The target is the Mga helix-turn-helix domain-containing protein from Eubacteriales, and the binder is a nanobody, numbered sequentially along its chain.

Target sequence: MTDKNLLMYYMAKKNLNNNGLARVLGISVSSLYRKKSGISDFTRNEIQSIKKELDLNGEEVMRIFFN

Starting nanobody sequence: EVQLVESGGGLVQAGDSLRLSCTASGRTVSKLIVAWFRQAPGKEREFVSVILLSLGLKDYADSVRGRFSISADSAKNTVYLQMNSLKPEDTAVYYCAVFYDLSSSGDPPYGGNLHWGQGTQVTVSS

In silico complex, binder last:
Amino acid sequence: MTDKNLLMYYMAKKNLNNNGLARVLGISVSSLYRKKSGISDFTRNEIQSIKKELDLNGEEVMRIFFN
Amino acid sequence: EVQLVESGGGLVQAGDSLRLSCTASGRTVSKLIVAWFRQAPGKEREFVSVILLSLGLKDYADSVRGRFSISADSAKNTVYLQMNSLKPEDTAVYYCAVFYDLSSSGDPPYGGNLHWGQGTQVTVSS
């Protein structure tokens, strides 16, 4: 499950808002909101893109997406 | 809507301390992600520090780690940046910013989750 607040904490460190993240992932802002809220899941490719954009290590990825 | 007011900037000498304040209205800081950024003349805005009080998380840029500390006073709805051992290279306009979602699901599609204060100037002379 995605920890929305922890994801946003790492986004803040990179000065990345929801519009910016949606652009990185190639999805709509509405789709991003549903994924952050747990209504739908991030795909593996989306998680890898987030890891790269936010400069996350494996432990941080596990805390955000596999809690 | 969130409103942010930074204060506490000024002119100081190298080695001095300053405490910056970011007072929020419209939302409680205990439920926000609050960050400090700075922008020196001719440079891009860079990350300084972040706090997420509800999860007990804080972090700092490497350039300020050990010298700056971030804290919050929920009663005053204010986030502080204590800046010790200031150096001329810390000279910049310091901005606070908030990152938040407006609801647990379906955030407004046109509202960003990022809001900036107006900034406060910090000048450190040698």

Everything that follows, structures and outcomes alike, is computed rather than measured: the binding results are predictions drawn from a model's own confidence in the interface.

## Mutant 1: I33→V

The outcome of I33→V is a predicted gain in binding to the target. Residue 33 sits in CDR1 of the nanobody, where the isoleucine lies against M8 and Y9 of the target. The valine keeps both neighbors and also reaches the target's N5. Nearby, the binder's F47 now meets A12 and F99 meets M8, while N113 lets go of M8. Valine is just as greasy as isoleucine but slightly smaller, so a plausible reading is that the trimmer side chain lets the surrounding residues settle more closely. V33 is carried forward into the best design so far.

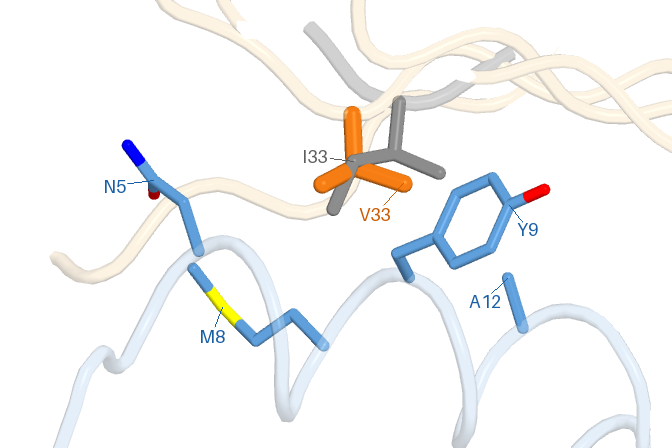
Close-up of I33→V, with the old side chain in gray, the new one in orange and the target's N5, M8, Y9 and A12 in blue. Here and below, any dashes link polar atoms that lie close in one sampled model; the description keeps to bonds found in a majority of the models.

## Mutant 2: K58→D

Consider K58→D, which is predicted to leave binding about where it was. Residue 58 is in CDR2, and the lysine's contact with the target is a hydrogen bond from its backbone to Y9. The aspartate's backbone makes the same bond, even though the side chain has gone from positive to negative. N113 also regains its contact with the target's M8. The likely inference is that the side chain at 58 matters little, because the backbone does the work. The best design so far keeps K58.

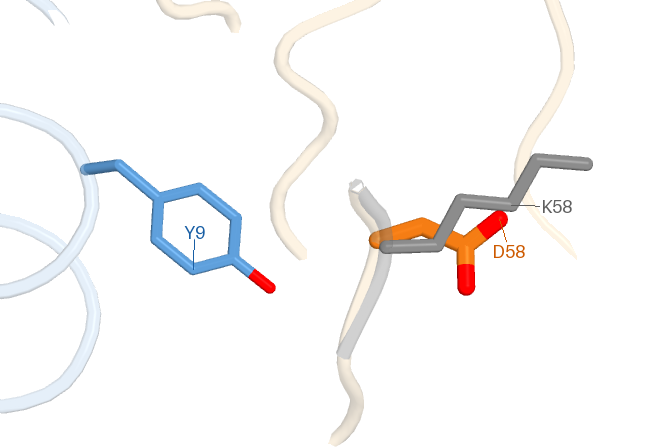
Close-up of K58→D beside the target's Y9.

## Mutant 3: F99→W

In silico, the F99→W variant's affinity improves over the best design so far. Residue 99 is in CDR3, where the phenylalanine lies against M8, M11 and A12 of the target. The tryptophan keeps M8 and A12, gives up M11, and adds N15 along with a side-chain hydrogen bond to the backbone of L16. The binder's W116 also picks up N15, while V33 loses N5 and F47 loses A12. Tryptophan is aromatic like phenylalanine but can also hydrogen-bond, which probably explains why it suits a spot where greasy and polar target groups meet. W99 is carried forward.

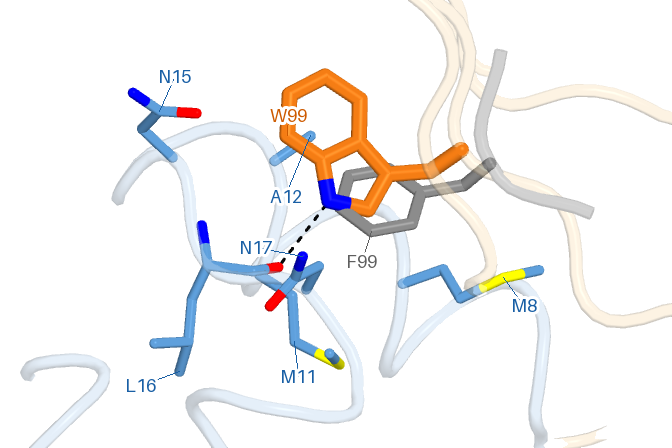
Close-up of F99→W, with the target's M8, M11, A12, N15, L16 and N17.

## Mutant 4: D59→Y, D101→Q and N113→S

For the variant carrying D59→Y, D101→Q and N113→S, the interface with the target is predicted to bind far worse. In the best design so far, D59 in CDR2 pairs its negative charge with the target's K13. In CDR3, D101 forms a salt bridge with K36 and lies against M8, while N113 hydrogen-bonds to N18, both to its backbone and to its side chain. For the mutant, the model settles on no reliable placement, so no new contacts can be read. Two acidic side chains that faced lysines are now uncharged, which may contribute, but the mutations came together and none can be blamed alone. The best design so far is unchanged.

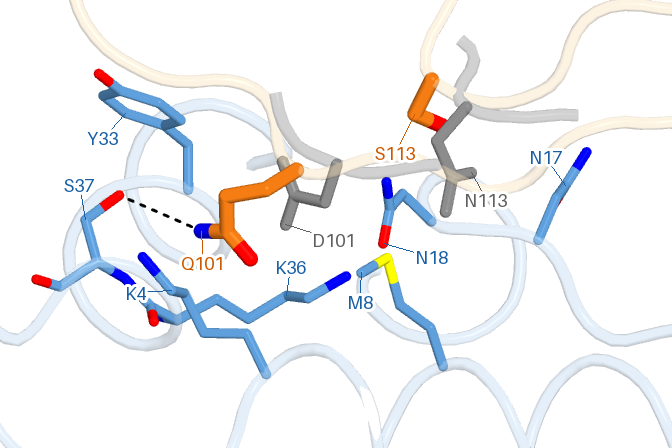
Close-up of D101→Q and N113→S, with the target's K4, M8, N17, N18, Y33, K36 and S37.

## Mutant 5: L52→I, K58→V and W99→L

The outcome of combining L52→I, K58→V and W99→L is a large predicted loss of binding to the target. Before the change, L52 in CDR2 rests against N5 and Y9 of the target, K58 offers its backbone hydrogen bond to Y9, and W99 holds M8, A12, N15 and the backbone of L16. Again the mutant has no trustworthy pose. Leucine at 99 is neither aromatic nor able to hydrogen-bond through its side chain, so it cannot replace all that W99 does. That is a reasonable suspicion only, since the mutations were not separated. The best design so far stands.

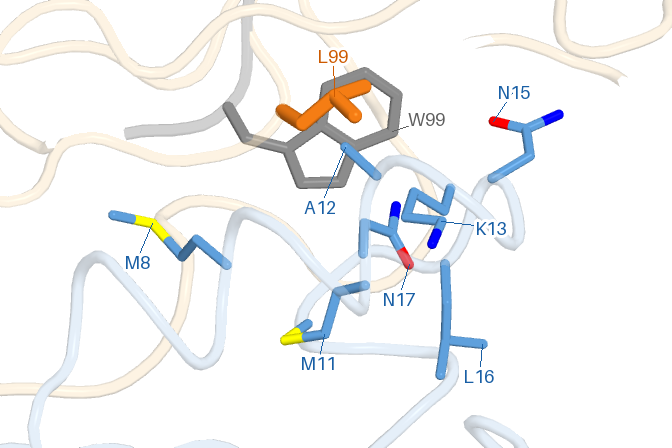
Close-up of W99→L, laid onto the earlier design's pose, with the target's M8, M11, A12, K13, N15, L16 and N17.

## Mutant 6: D101→P

Consider D101→P, which is predicted to worsen binding, and by a large margin. The aspartate in CDR3 forms a salt bridge with the target's K36 and touches M8; the proline makes no lasting contact with the target. The disturbance spreads through the loop. W99 loses N15 and its hydrogen bond to L16, and N113 loses its bond to the backbone of N18, while L102 gains contact with Y33. Proline is uncharged and rigid, so it probably both removes the charge pairing and upsets the loop's shape. D101 is kept.

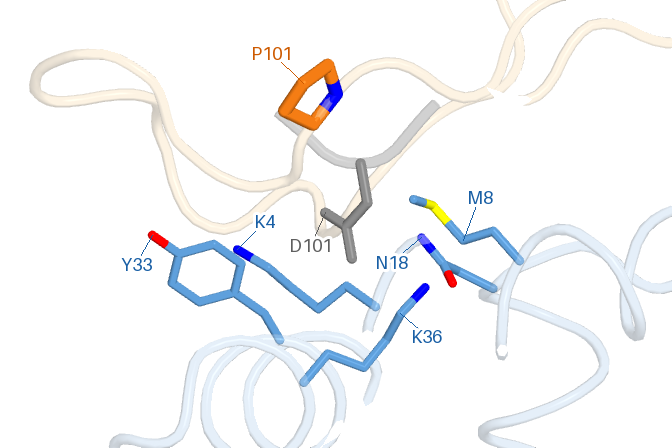
Close-up of D101→P, with the target's K4, M8, N18, Y33 and K36.

## Mutant 7: V50→W, S54→Q and S103→W

In silico, the affinity of the V50→W, S54→Q and S103→W variant declines sharply relative to the best design so far. Of the residues replaced, only V50, in CDR2, has a steady contact with the target, resting against Y9 and K13. S54 in CDR2 and S103 in CDR3 have none. The model finds no dependable placement for the mutant. Tryptophan is far bulkier than valine and may not fit at 50, but another tryptophan arrives at 103, so this mutant alone cannot say which change does the harm. The best design so far is unchanged.

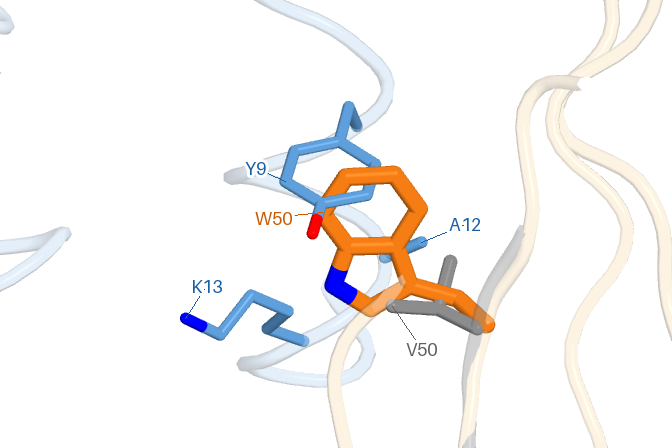
Close-up of V50→W, laid onto the earlier design's pose, with the target's Y9, A12 and K13.

## Mutant 8: N113→V

For the N113→V variant, the interface with the target is predicted to bind worse. The asparagine, in CDR3, lies against the target's N18 and hydrogen-bonds to both its backbone and its side chain. The valine keeps no steady contact with the target, although D101 nearby gains a contact with K4. The likely reason is simple: valine's side chain cannot hydrogen-bond, and its partner here is polar. N113 stays in the best design so far.

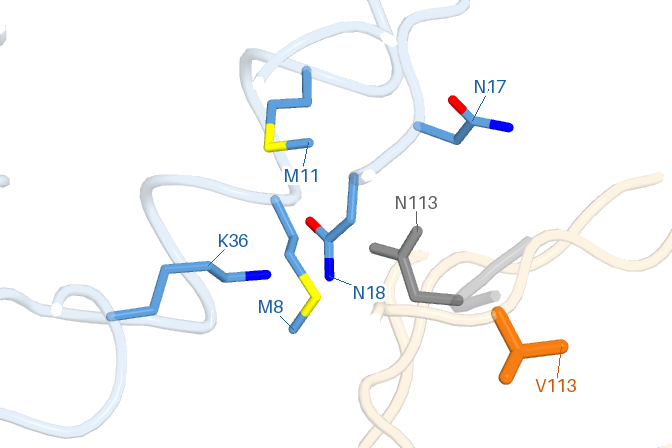
Close-up of N113→V, with the target's M8, M11, N17, N18 and K36.

## Mutant 9: V50→Y, S103→W and P109→M

The outcome of V50→Y, S103→W and P109→M together is a large predicted loss of binding to the target. V50 in CDR2 rests against the target's Y9 and K13, S103 has no steady contact to lose, and P109 in CDR3 only grazes V29 and Y33. The mutant's pose is too uncertain to interpret. Every one of these mutations introduces a larger side chain, so crowding is a fair guess, but where it occurs remains open. The best design so far carries on unaltered.

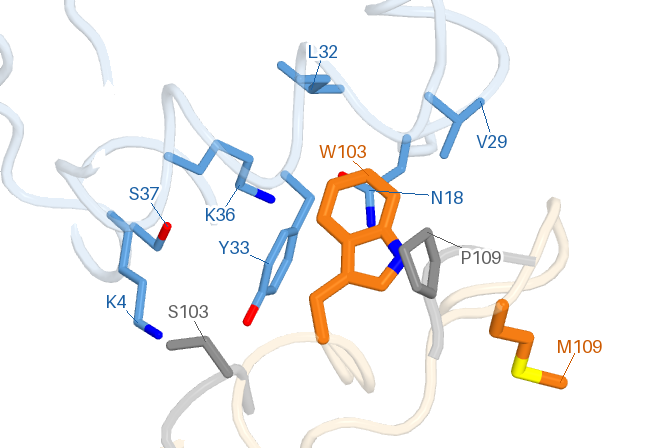
Close-up of S103→W and P109→M, with the target's K4, N18, V29, L32, Y33, K36 and S37.

## Mutant 10: L114→K

Consider L114→K, which is predicted to leave binding roughly as it was. The leucine, late in CDR3, rests against the target's N17. The lysine does the same and adds a hydrogen bond to N15. Elsewhere, D101 trades its salt bridge with K36 for one with K4, and N113 loses its hydrogen bond to the side chain of N18. The new polar contact may simply be offset by that loss. L114 remains in the best design so far.

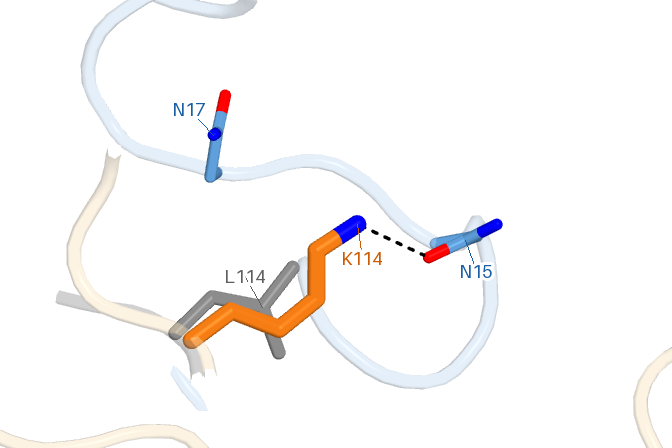
Close-up of L114→K, with the target's N15 and N17.

## Mutant 11: K31→T, L55→H and Y110→R

In silico, the affinity of the K31→T, L55→H and Y110→R variant improves over the best design so far. In CDR2, L55 lies against the target's L6; H55 keeps that contact and adds a hydrogen bond to D3. In CDR1, K31 has no steady contact, and T31 only brushes N5. In CDR3, residue 110 has no steady contact before or after. Histidine can be both a greasy neighbor to L6 and a polar partner to the acidic D3, so it is the most visible candidate for the gain, though the mutations were never tested apart. All of them are carried forward.

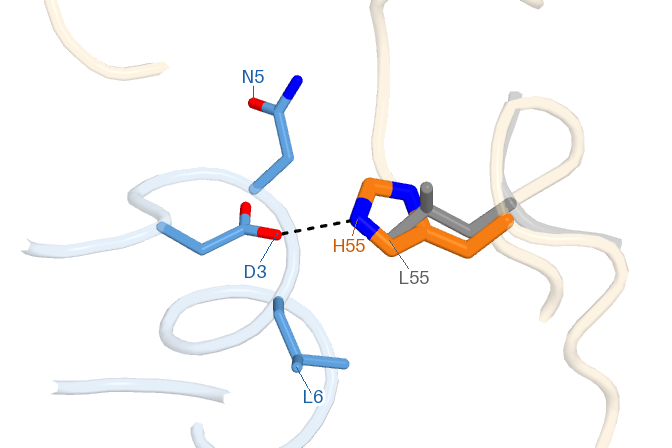
Close-up of L55→H, with the target's D3, N5 and L6.

## Mutant 12: K58→S, Y100→A and D107→T

For the K58→S, Y100→A and D107→T variant, the interface with the target is predicted to bind about equally well. S58 keeps the backbone hydrogen bond to the target's Y9. In CDR3, residue 100 grazes M8 as either tyrosine or alanine, and residue 107 has no steady contact in either form. The one contact lost is between the binder's W116 and the target's N15. The inference is that these side chains contribute little, so exchanging them costs little. The best design so far keeps its original residues.

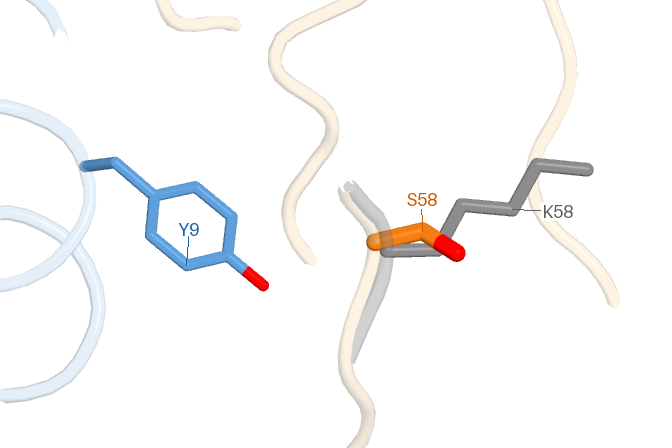
Close-up of K58→S beside the target's Y9.

## Mutant 13: V50→W

The outcome of V50→W on its own is a large predicted loss of binding to the target. The valine in CDR2 sits against Y9 and K13 of the target; with tryptophan there, the model no longer settles on a reliable pose. This mutant isolates a change seen earlier in company, and shows that it is enough by itself to undo the predicted binding. The probable cause is size, since tryptophan is much larger than valine. V50 is retained.

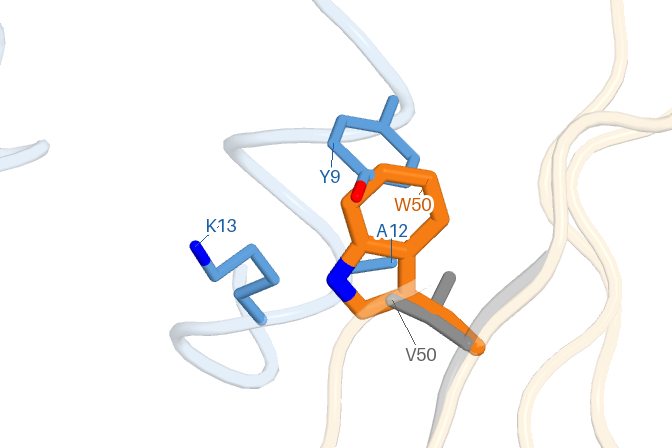
Close-up of V50→W as a single mutation, laid onto the earlier design's pose, with the target's Y9, A12 and K13.

## Mutant 14: N113→I

Consider N113→I, which is predicted to worsen binding. As with valine at this position, the isoleucine loses the hydrogen bonds to the target's N18 and finds no steady contact in exchange. P108, also in CDR3, loses its place against Y33. Isoleucine is greasy and cannot hydrogen-bond through its side chain, which probably makes it a poor partner for a polar asparagine. The best design so far keeps N113.

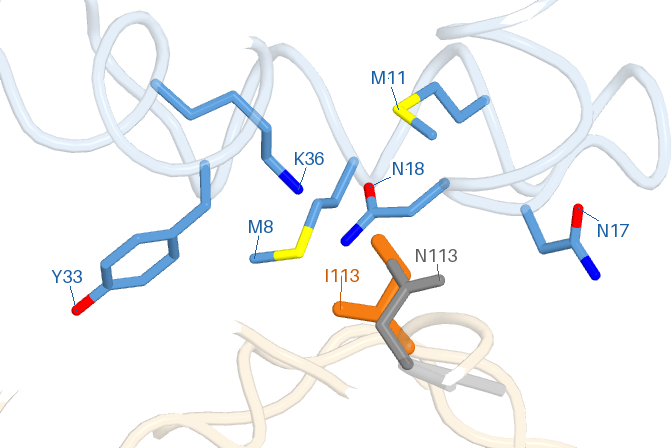
Close-up of N113→I, with the target's M8, M11, N17, N18, Y33 and K36.

## Mutant 15: D101→L

In silico, the D101→L variant's affinity declines relative to the best design so far. D101 now has a salt bridge with the target's K36, a hydrogen bond to N18, a backbone hydrogen bond to Y33, and contact with M8 and Y33. The leucine still touches M8 and Y33 and also lies against K4 and K36, but the salt bridge and hydrogen bonds are gone. Greasy contact with lysines seems not to make up for a lost opposite charge. D101 stays.

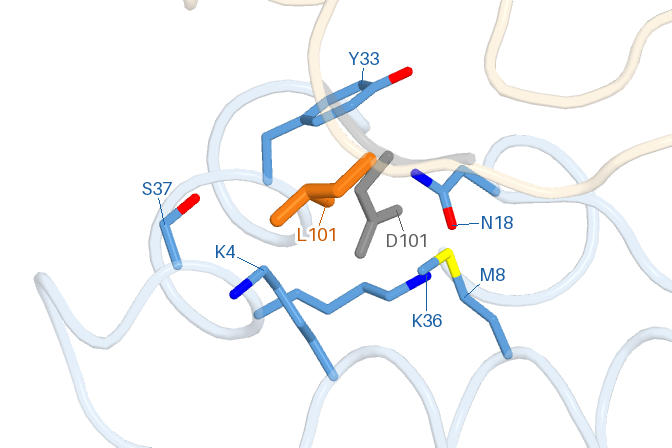
Close-up of D101→L, with the target's K4, M8, N18, Y33, K36 and S37.

## Mutant 16: Y100→A

For the Y100→A variant, the interface with the target is predicted to bind no differently. The tyrosine in CDR3 only skims the target's M8, and so does the alanine. Removing most of a large aromatic side chain changes little, presumably because it was doing little at the interface. The best design so far keeps Y100.

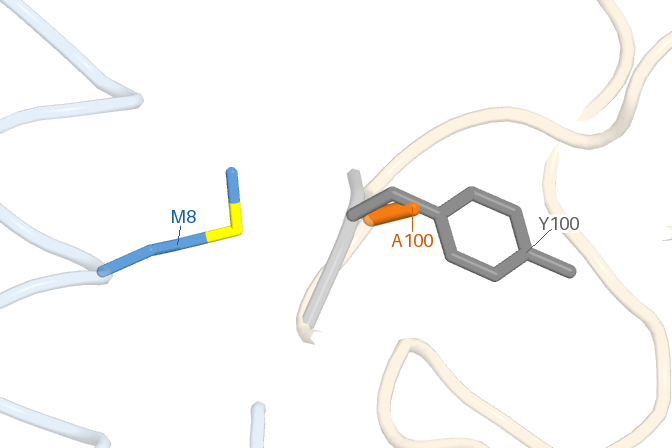
Close-up of Y100→A beside the target's M8.

## Mutant 17: D59→R

The outcome of D59→R is a predicted loss of binding to the target. The aspartate in CDR2 forms a salt bridge with the target's K13. The arginine still lies against K13, but now sets one positive charge near another, and V50 loses its own contact with K13. Repulsion between like charges is the likely explanation. D59 is retained.

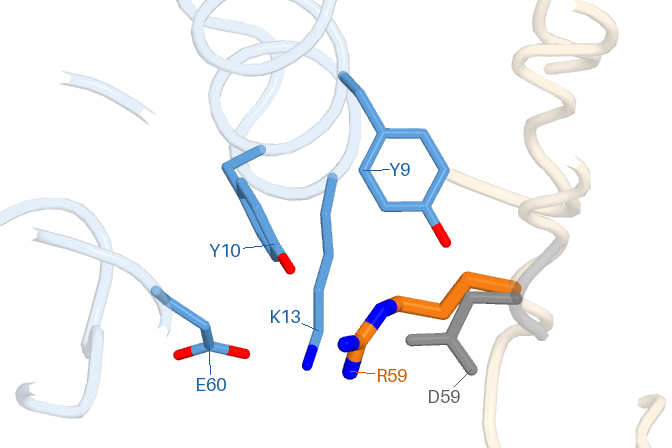
Close-up of D59→R, with the target's Y9, Y10, K13 and E60.

## Mutant 18: L52→Y

Consider L52→Y, which is predicted to worsen binding by a large margin. The leucine in CDR2 nestles against N5, L6 and Y9 of the target. With tyrosine, the model gives no reliable pose, so the new contacts cannot be described. Tyrosine is bulkier than leucine and carries a polar group, and either could make it a poor fit. L52 is kept.

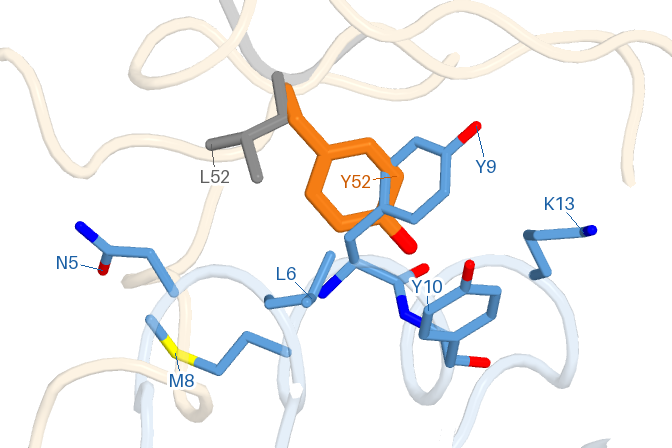
Close-up of L52→Y, laid onto the earlier design's pose, with the target's N5, L6, M8, Y9, Y10 and K13.

## The best design overall

The best design is the one reached with K31→T, L55→H and Y110→R, added to I33→V and F99→W. It is predicted to bind far better than the starting nanobody.

Final nanobody sequence: EVQLVESGGGLVQAGDSLRLSCTASGRTVSTLVVAWFRQAPGKEREFVSVILLSHGLKDYADSVRGRFSISADSAKNTVYLQMNSLKPEDTAVYYCAVWYDLSSSGDPPRGGNLHWGQGTQVTVSS

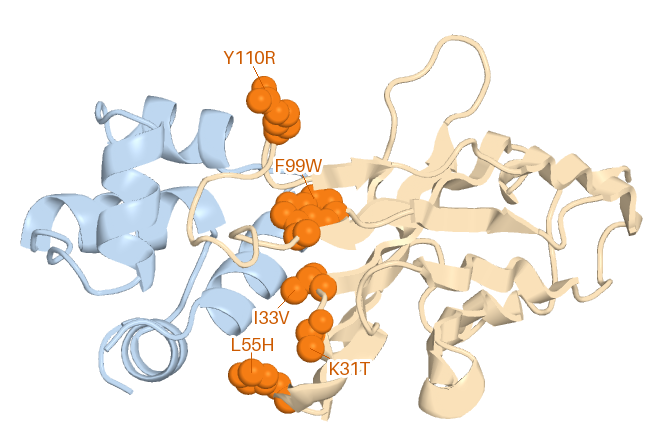
The whole final complex, with the target in pale blue, the nanobody in pale orange and the side chains that differ from the start as orange spheres.

## What this target wants from a binder

The predictions favor a binder that matches a greasy, partly aromatic patch ringed by lysines and polar residues. Against the target's M8 and Y9, they favor compact, greasy side chains: valine at 33, valine at 50 and leucine at 52. Tryptophan at 50 and tyrosine at 52 are each predicted to be very costly.

Near the target's lysines, they favor negative charge. D59 faces K13, and arginine there is predicted to weaken binding. D101 faces K36, and neither leucine nor proline is predicted to replace it well. At 113, asparagine suits the polar N18, where valine and isoleucine do not. At 99, tryptophan is preferred to phenylalanine, combining aromatic contact with a hydrogen bond to L16.

Histidine at 55 looks promising beside D3 and L6, but its share of the predicted gain is unproven because it arrived with other mutations. Alanine at 100, lysine at 114, and aspartate or serine at 58 all leave the prediction about level, so these positions look better suited to adjusting other properties than to seeking a predicted gain in binding. Valine at 58 remains an open question, having been tried only in a combination that failed. What to avoid, above all, is bulk in the tight CDR2 contacts, positive charge beside K13, and greasy side chains where N18 or K36 needs a polar or charged partner.